# Shaping a minibinder to a RanBP2-type domain

How can one small protein satisfy both the nonpolar side chains of exposed strands and the polar groups of neighbouring loops? That was the problem posed by this site on a RanBP2-type domain-containing protein from Colletotrichum, where any polar group stripped of water would need a new partner.

Target sequence: MPGHKHSSSSSRGTGGSSKRPSKPAVTYTWVWYCSNCSTGPLNASTDSACPSCQHWRCEYCSVQQVALPANR

Starting 84-residue minibinder: SNITYLDPDDLYIQKILQKKGLAGPVVSKIKNLAKNNPGLSDDDIADDVADFAKDKIGDEVDAKKLKRFLKKQAKISKKKLGLS

Predicted complex (target, then binder):
Amino acid sequence: MPGHKHSSSSSRGTGGSSKRPSKPAVTYTWVWYCSNCSTGPLNASTDSACPSCQHWRCEYCSVQQVALPANR
Amino acid sequence: SNITYLDPDDLYIQKILQKKGLAGPVVSKIKNLAKNNPGLSDDDIADDVADFAKDKIGDEVDAKKLKRFLKKQAKISKKKLGLS
């Protein structure tokens, strides 16, 4: 089998370029800060309790929607 | 009107600290430095805590970005403690 091809990786036709975002140039996410120990920013979608002190997010925890610049 | 912007590096760094089991230790070290040393600047606290954390996080986080993140955390901690 001489032609053992690592094919390779093939599809490259699109790798390049088509990463044009539509407007706007930022994305939005929800973060929160623990009211007990101030740990943050915590991801409101995945962190329901503070990883530092195990405090469940509550009404005293600062929760805010933030913009993330697209150039990350 | 006015939008609150978050530095994406801060969200990333917080996530790395959580992955490495450092979220609690970092918060505790900042709090203890601020409480026990009222004259330490946020910069000095950030330098100390960054040195503490670097052994575990290695090259996963840029050193300048880590320090900038930790300065913000020191400021937040001092405010929570009533020190600023």

Every structure here was predicted, and every binding outcome was inferred from those predictions rather than measured. Each mutant was built on and compared with the baseline, the best binder up to that point. All substitutions were in the binder.

## 1. Asp10Ile and Gln14Lys

In helix 1, Asp10 rested against target Pro41, and Gln14 against target Gly40, Pro41 and Leu42. The substitutions made predicted binding far worse. No reliable complex emerged, so neither could be singled out.

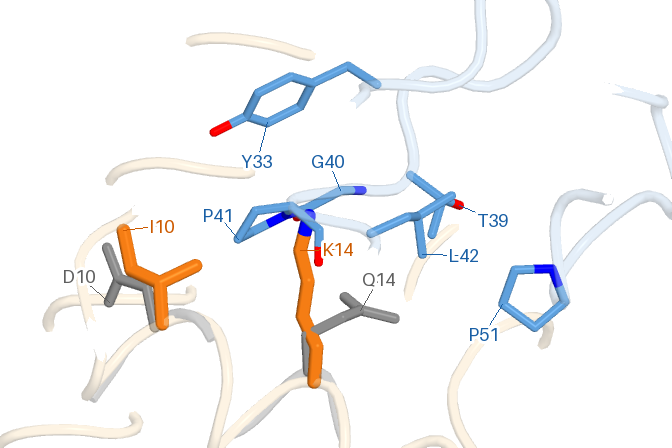
Asp10Ile and Gln14Lys are overlaid on the baseline pose near target Gly40, Pro41 and Leu42, with old side chains gray, new ones orange and target residues blue. In every panel, a dashed line is a polar contact in that particular model; only those that persist from model to model count as bonds in the text.

## 2. Leu6Lys and Leu11Phe

Leu6, on strand 1, lay against target Pro41, Val66 and Leu68 and shared a backbone hydrogen bond with Ala67; the binder's Leu11, in helix 1, also touched Pro41. Modeling suggested a large loss of affinity. The binder could not be placed confidently, perhaps because lysine brought charge into a nonpolar patch, although the bulkier phenylalanine may have contributed.

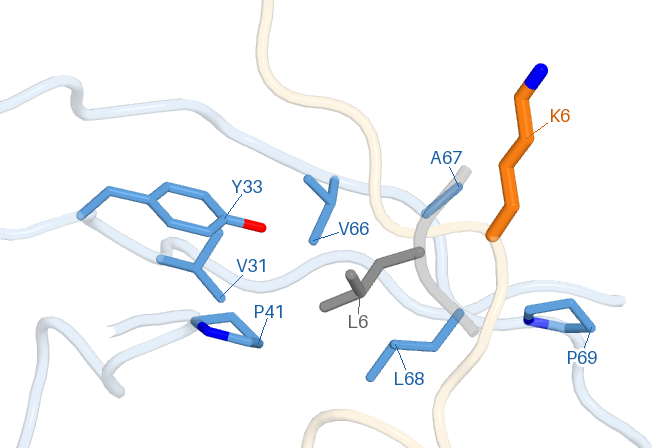
Leu6Lys is overlaid on the baseline pose near target Pro41, Val66 and Leu68.

## 3. Ala23Trp and Gly24Gln

Both helix 2 residues hydrogen-bonded through their backbones to target Ser52, and Ala23 touched target Pro51. Predicted affinity fell sharply. No dependable pose remained; this close approach may have left little room for two large side chains.

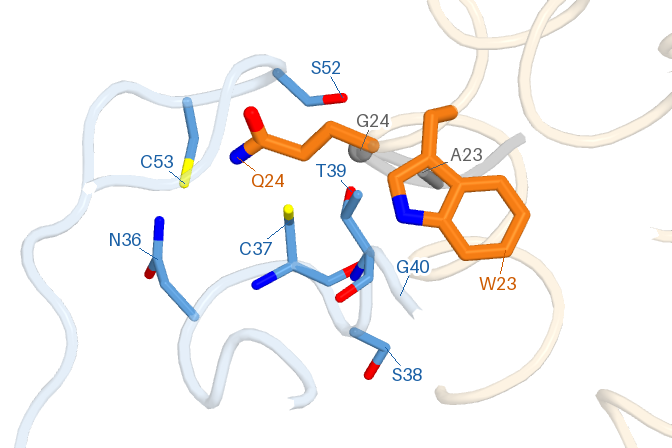
Ala23Trp and Gly24Gln appear near target Cys37, Thr39 and Ser52.

## 4. Pro8Ser and Asp10His

In helix 1, Pro8 met target Leu68 and Pro69, and Asp10 met target Pro41. The mutant was predicted to bind far worse. Its placement was uncertain, leaving the loss of proline's nonpolar ring as only one possible cause.

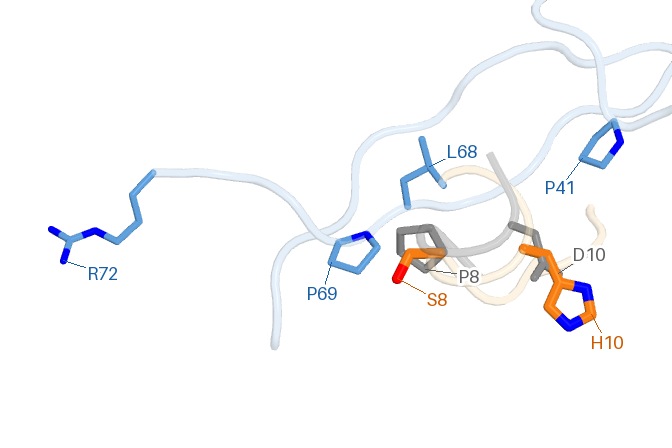
Pro8Ser and Asp10His appear near target Pro41, Leu68 and Pro69.

## 5. Leu6Glu

This substitution changed only the leucine facing target Pro41, Val66 and Leu68. In the model, the binder lost much of its affinity. No convincing complex formed, probably because burying a carboxylate against nonpolar side chains is costly.

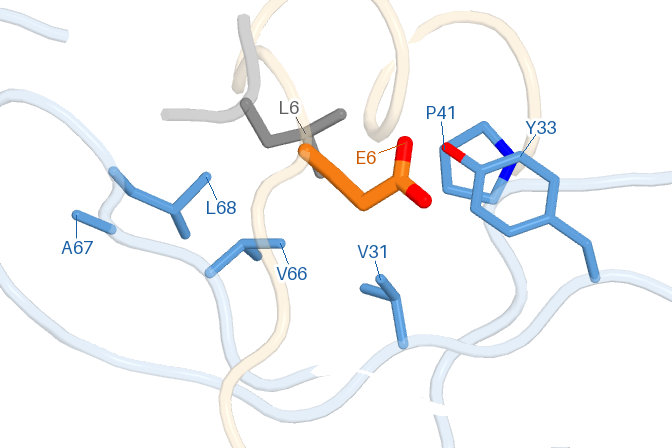
Leu6Glu is overlaid on the baseline pose near target Pro41, Val66 and Leu68.

## 6. Leu6Val and Ile76Leu

Leu6 occupied that same patch, while Ile76, in helix 4, only grazed target Tyr33 and Ser38. Predicted affinity rose, and this mutant became the baseline.

Val6 contacted target Val31, Pro41, Gln64, Gln65 and Val66, and its backbone paired with Gln65 instead of Ala67, suggesting a shifted strand. Leu76 settled against target Tyr33 and made a backbone hydrogen bond to Ser38. Either change could have supplied the gain.

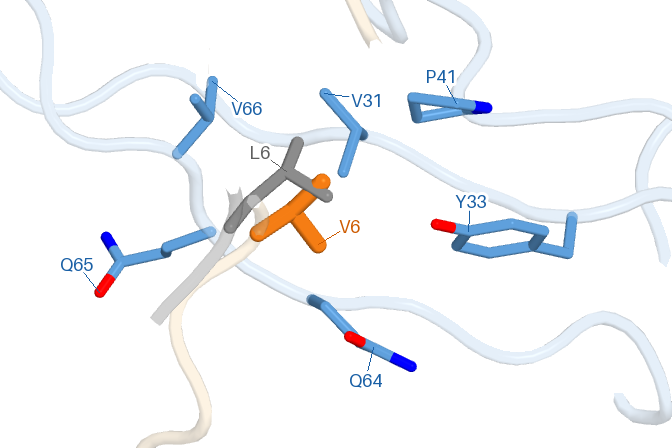
Leu6Val appears near target Val31, Pro41 and Gln65, with the old binder overlaid on the new pose.

## 7. Gln14Lys and Leu76Ala

Gln14 lay along target Gly40 to Leu42, and Leu76 against target Tyr33. These substitutions made predicted binding far worse, with no trustworthy pose. Both mutants carrying Lys14 had now fared badly, but neither isolated it, and alanine offered Tyr33 less surface.

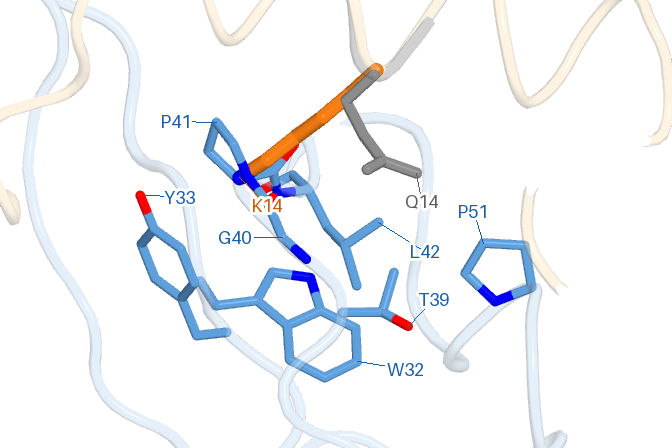
Gln14Lys is overlaid on the baseline pose near target Gly40, Pro41 and Leu42.

## 8. Val6Ile and Asp55Glu

Val6 touched target Val31, Pro41 and Gln64 to Val66; Asp55, in helix 3, had no steady contact. Modeling indicated a large loss of affinity. Ile6 kept only target Pro41 and Val66 and lost the backbone bond to Gln65, while Glu55 stayed unengaged. The extra carbon at position 6 may have fitted the shifted strand poorly.

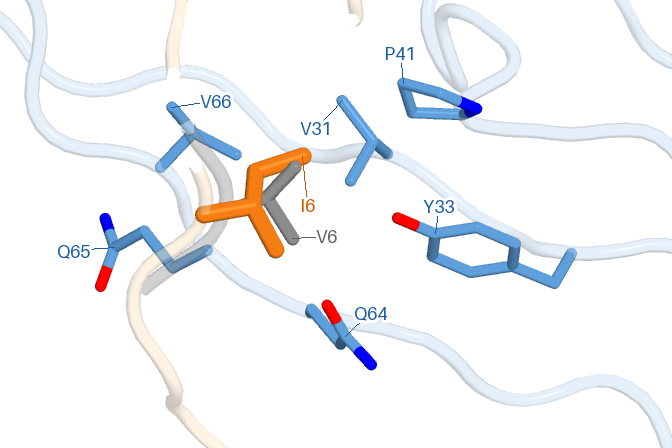
Val6Ile appears near target Pro41, Gln65 and Val66.

## 9. Tyr5Val and Ala23Thr

Tyr5, on strand 1, leaned on target Tyr28 and Ala67, while Ala23 met target Pro51 and Ser52. Computed affinity dropped steeply. Thr23 preserved alanine's contacts but Val5 had no lasting ones, making the missing aromatic ring the likelier cause.

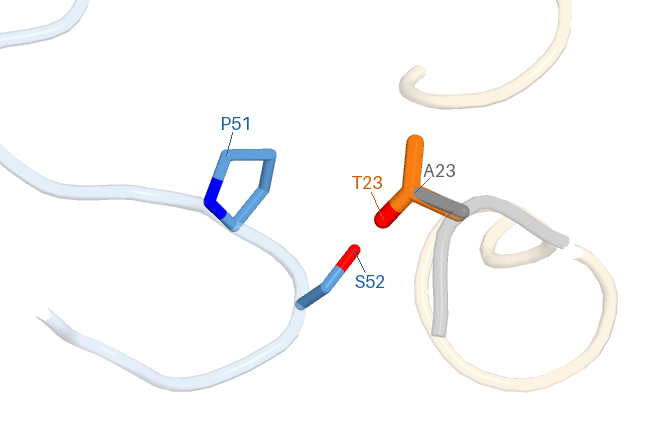
Ala23Thr appears beside target Pro51 and Ser52.

## 10. Tyr5Gln and Gln18Met

Tyr5 contacted target Tyr28 and Ala67; Gln18, in helix 1, hydrogen-bonded to target Asp47 and touched Pro51. The mutant was expected to bind far worse. Its pose was unresolved, but glutamine lacks tyrosine's ring and methionine cannot donate that hydrogen bond, so both may have mattered.

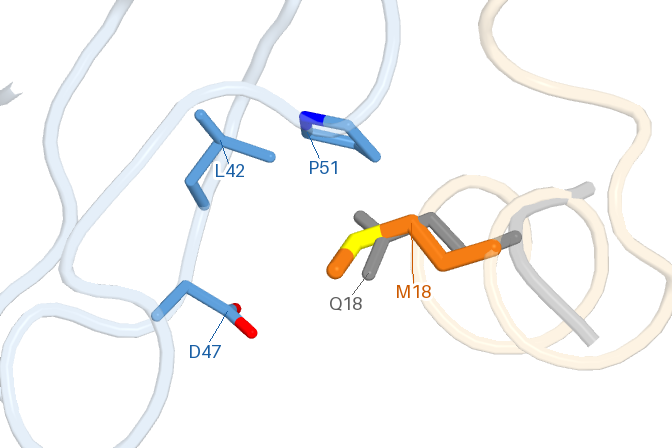
Gln18Met appears near target Leu42, Asp47 and Pro51.

## 11. Leu76Arg

Leu76 lay against target Tyr33, its backbone bonded to Ser38. Modeling suggested that the binder gained affinity, and arginine entered the baseline.

Arg76 kept both interactions and added hydrogen bonds to the target backbone at Ser38 and Gly40. Its long aliphatic stem probably stood in for leucine while its guanidinium group reached the loop's carbonyls.

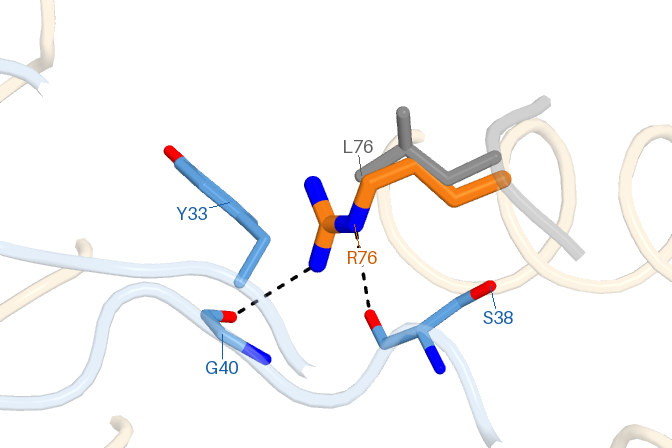
Leu76Arg appears with target Tyr33, Ser38 and Gly40.

## 12. Asp9Asn and Arg76Asn

Asp9, in helix 1, only brushed target Arg72, whereas Arg76 engaged target Tyr33, Ser38 and Gly40. Predicted affinity fell a long way. Asn9 had no steady contact, and Asn76 scarcely reached target Ser38. Asparagine was probably too short to replace arginine.

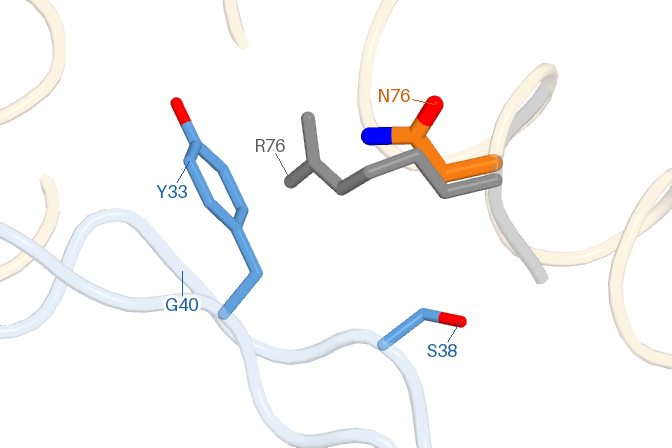
Arg76Asn appears with target Tyr33, Ser38 and Gly40.

## 13. Val6Leu and Ser28Asn

Val6 now touched target Val31, Pro41, Gln64 and Val66; Ser28, in helix 2, had no stable contact. The pair improved predicted binding, and both were carried forward.

Leu6 again met target Pro41, Val66 and Leu68, and both it and binder Thr4 regained backbone bonds to target Ala67. Asn28 stayed unengaged, so restored strand pairing was the likelier, though unproven, explanation. This also cautioned against crediting valine for the gain in mutant 6.

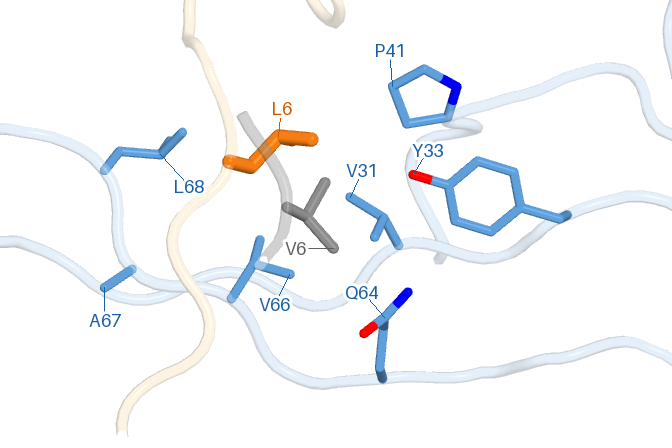
Val6Leu appears near target Pro41, Val66, Ala67 and Leu68.

## 14. Thr4Pro and Arg76Leu

Thr4 paired its backbone with target Ala67, and Arg76 held target Tyr33, Ser38 and Gly40. The modeled binder lost much of its affinity. It adopted a different pose, with Pro4 against target Trp30 and Ala44 and backbone-bonded to Arg57, and Leu76 skimming target Ser45, Thr46 and Ser48. Proline lacks a backbone NH and leucine a polar tip, so two anchors may have loosened together.

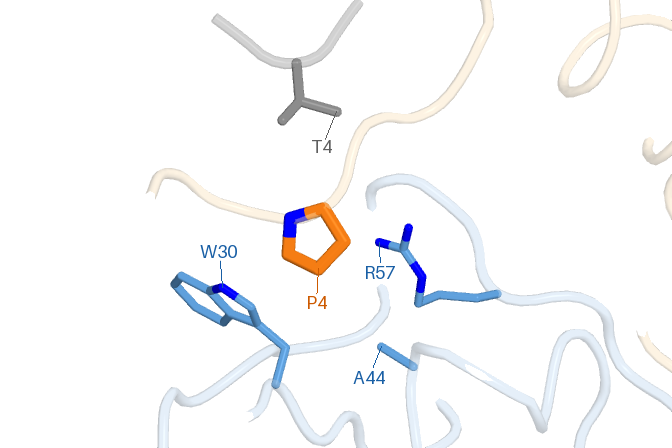
Thr4Pro appears near target Trp30, Ala44 and Arg57, with the old binder overlaid on the new pose.

## 15. Gln73Thr and Arg76Met

Both helix 4 residues hydrogen-bonded to the target backbone at Ser38, and Arg76 also engaged target Gly40 and Tyr33. Predicted affinity fell markedly. Thr73 made no steady contact and Met76 kept only target Tyr33, suggesting that packing alone could not replace the hydrogen bonds.

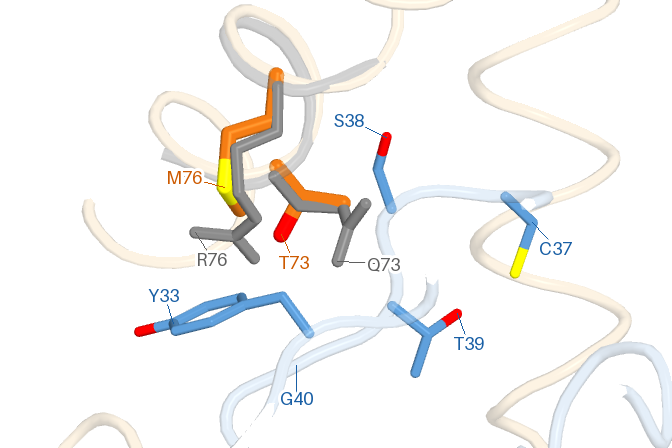
Gln73Thr and Arg76Met appear near target Tyr33, Ser38 and Gly40.

## 16. Val27Ile and Gly39Asp

Val27, in helix 2, touched target Cys37, Thr39 and Ser52; the binder's loop residue Gly39 had no steady contact. Predicted binding was about the same, and the baseline stood. Ile27 kept target Cys37 and Ser52 but lost Thr39, while binder Asp39 remained unengaged. Position 27 apparently tolerated a little extra bulk.

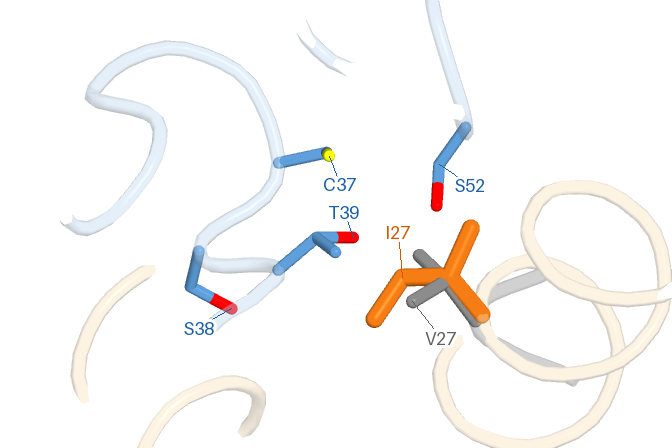
Val27Ile appears near target Cys37, Thr39 and Ser52.

## 17. Gln18Ile and Ser77Lys

Gln18 bonded to target Asp47 and touched Pro51; Ser77, in helix 4, grazed target Cys37 and Ser38. Modeling suggested a large loss of affinity. Ile18 kept target Pro51 but lost the Asp47 bond, and binder Asp10 and Gln14 lost contact with target Pro41 and Leu42, respectively. New hydrogen bonds from Lys77 to target Ser38 and the Cys37 backbone apparently did not compensate.

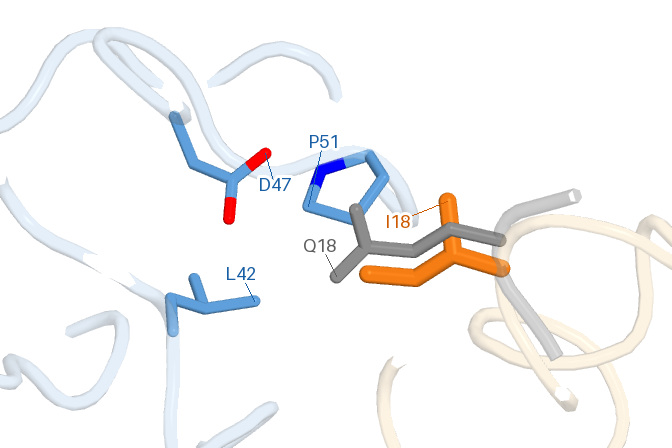
Gln18Ile appears near target Leu42, Asp47 and Pro51.

## The final design and what the target favored

Mutant 13 was the best overall, with far better predicted binding than the start. Because position 6 had returned to leucine, it differed only by Ser28Asn and Ile76Arg.

Final sequence: SNITYLDPDDLYIQKILQKKGLAGPVVNKIKNLAKNNPGLSDDDIADDVADFAKDKIGDEVDAKKLKRFLKKQAKRSKKKLGLS

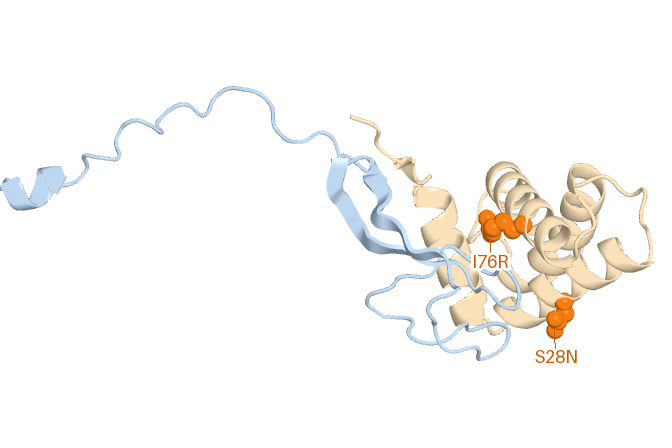
The final complex shows the target in pale blue and the binder in pale orange, with the Ser28Asn and Ile76Arg side chains as orange spheres.

The predictions favored a binder strand paired with target Ala67 through positions 4 and 6, with an aliphatic side chain at 6, leucine in the best design, facing target Pro41, Val66 and Leu68. They also favored a long hydrogen-bond donor at 76, where arginine both covered target Tyr33 and reached the Ser38 and Gly40 backbone.

Less certainly, since the evidence came from paired substitutions, they favored keeping the binder's Tyr5 and Pro8 rings, its Asp10, Leu11 and Gln14 around target Pro41, and its Gln18 and Gln73 as donors to target Asp47 and Ser38. Small residues seemed to suit binder positions 23 and 24, and valine or isoleucine position 27. The models argued against charge at 6 and, with the same caution about pairs, against proline at 4, lysine at 14, nonpolar residues at 18 and short side chains at 76.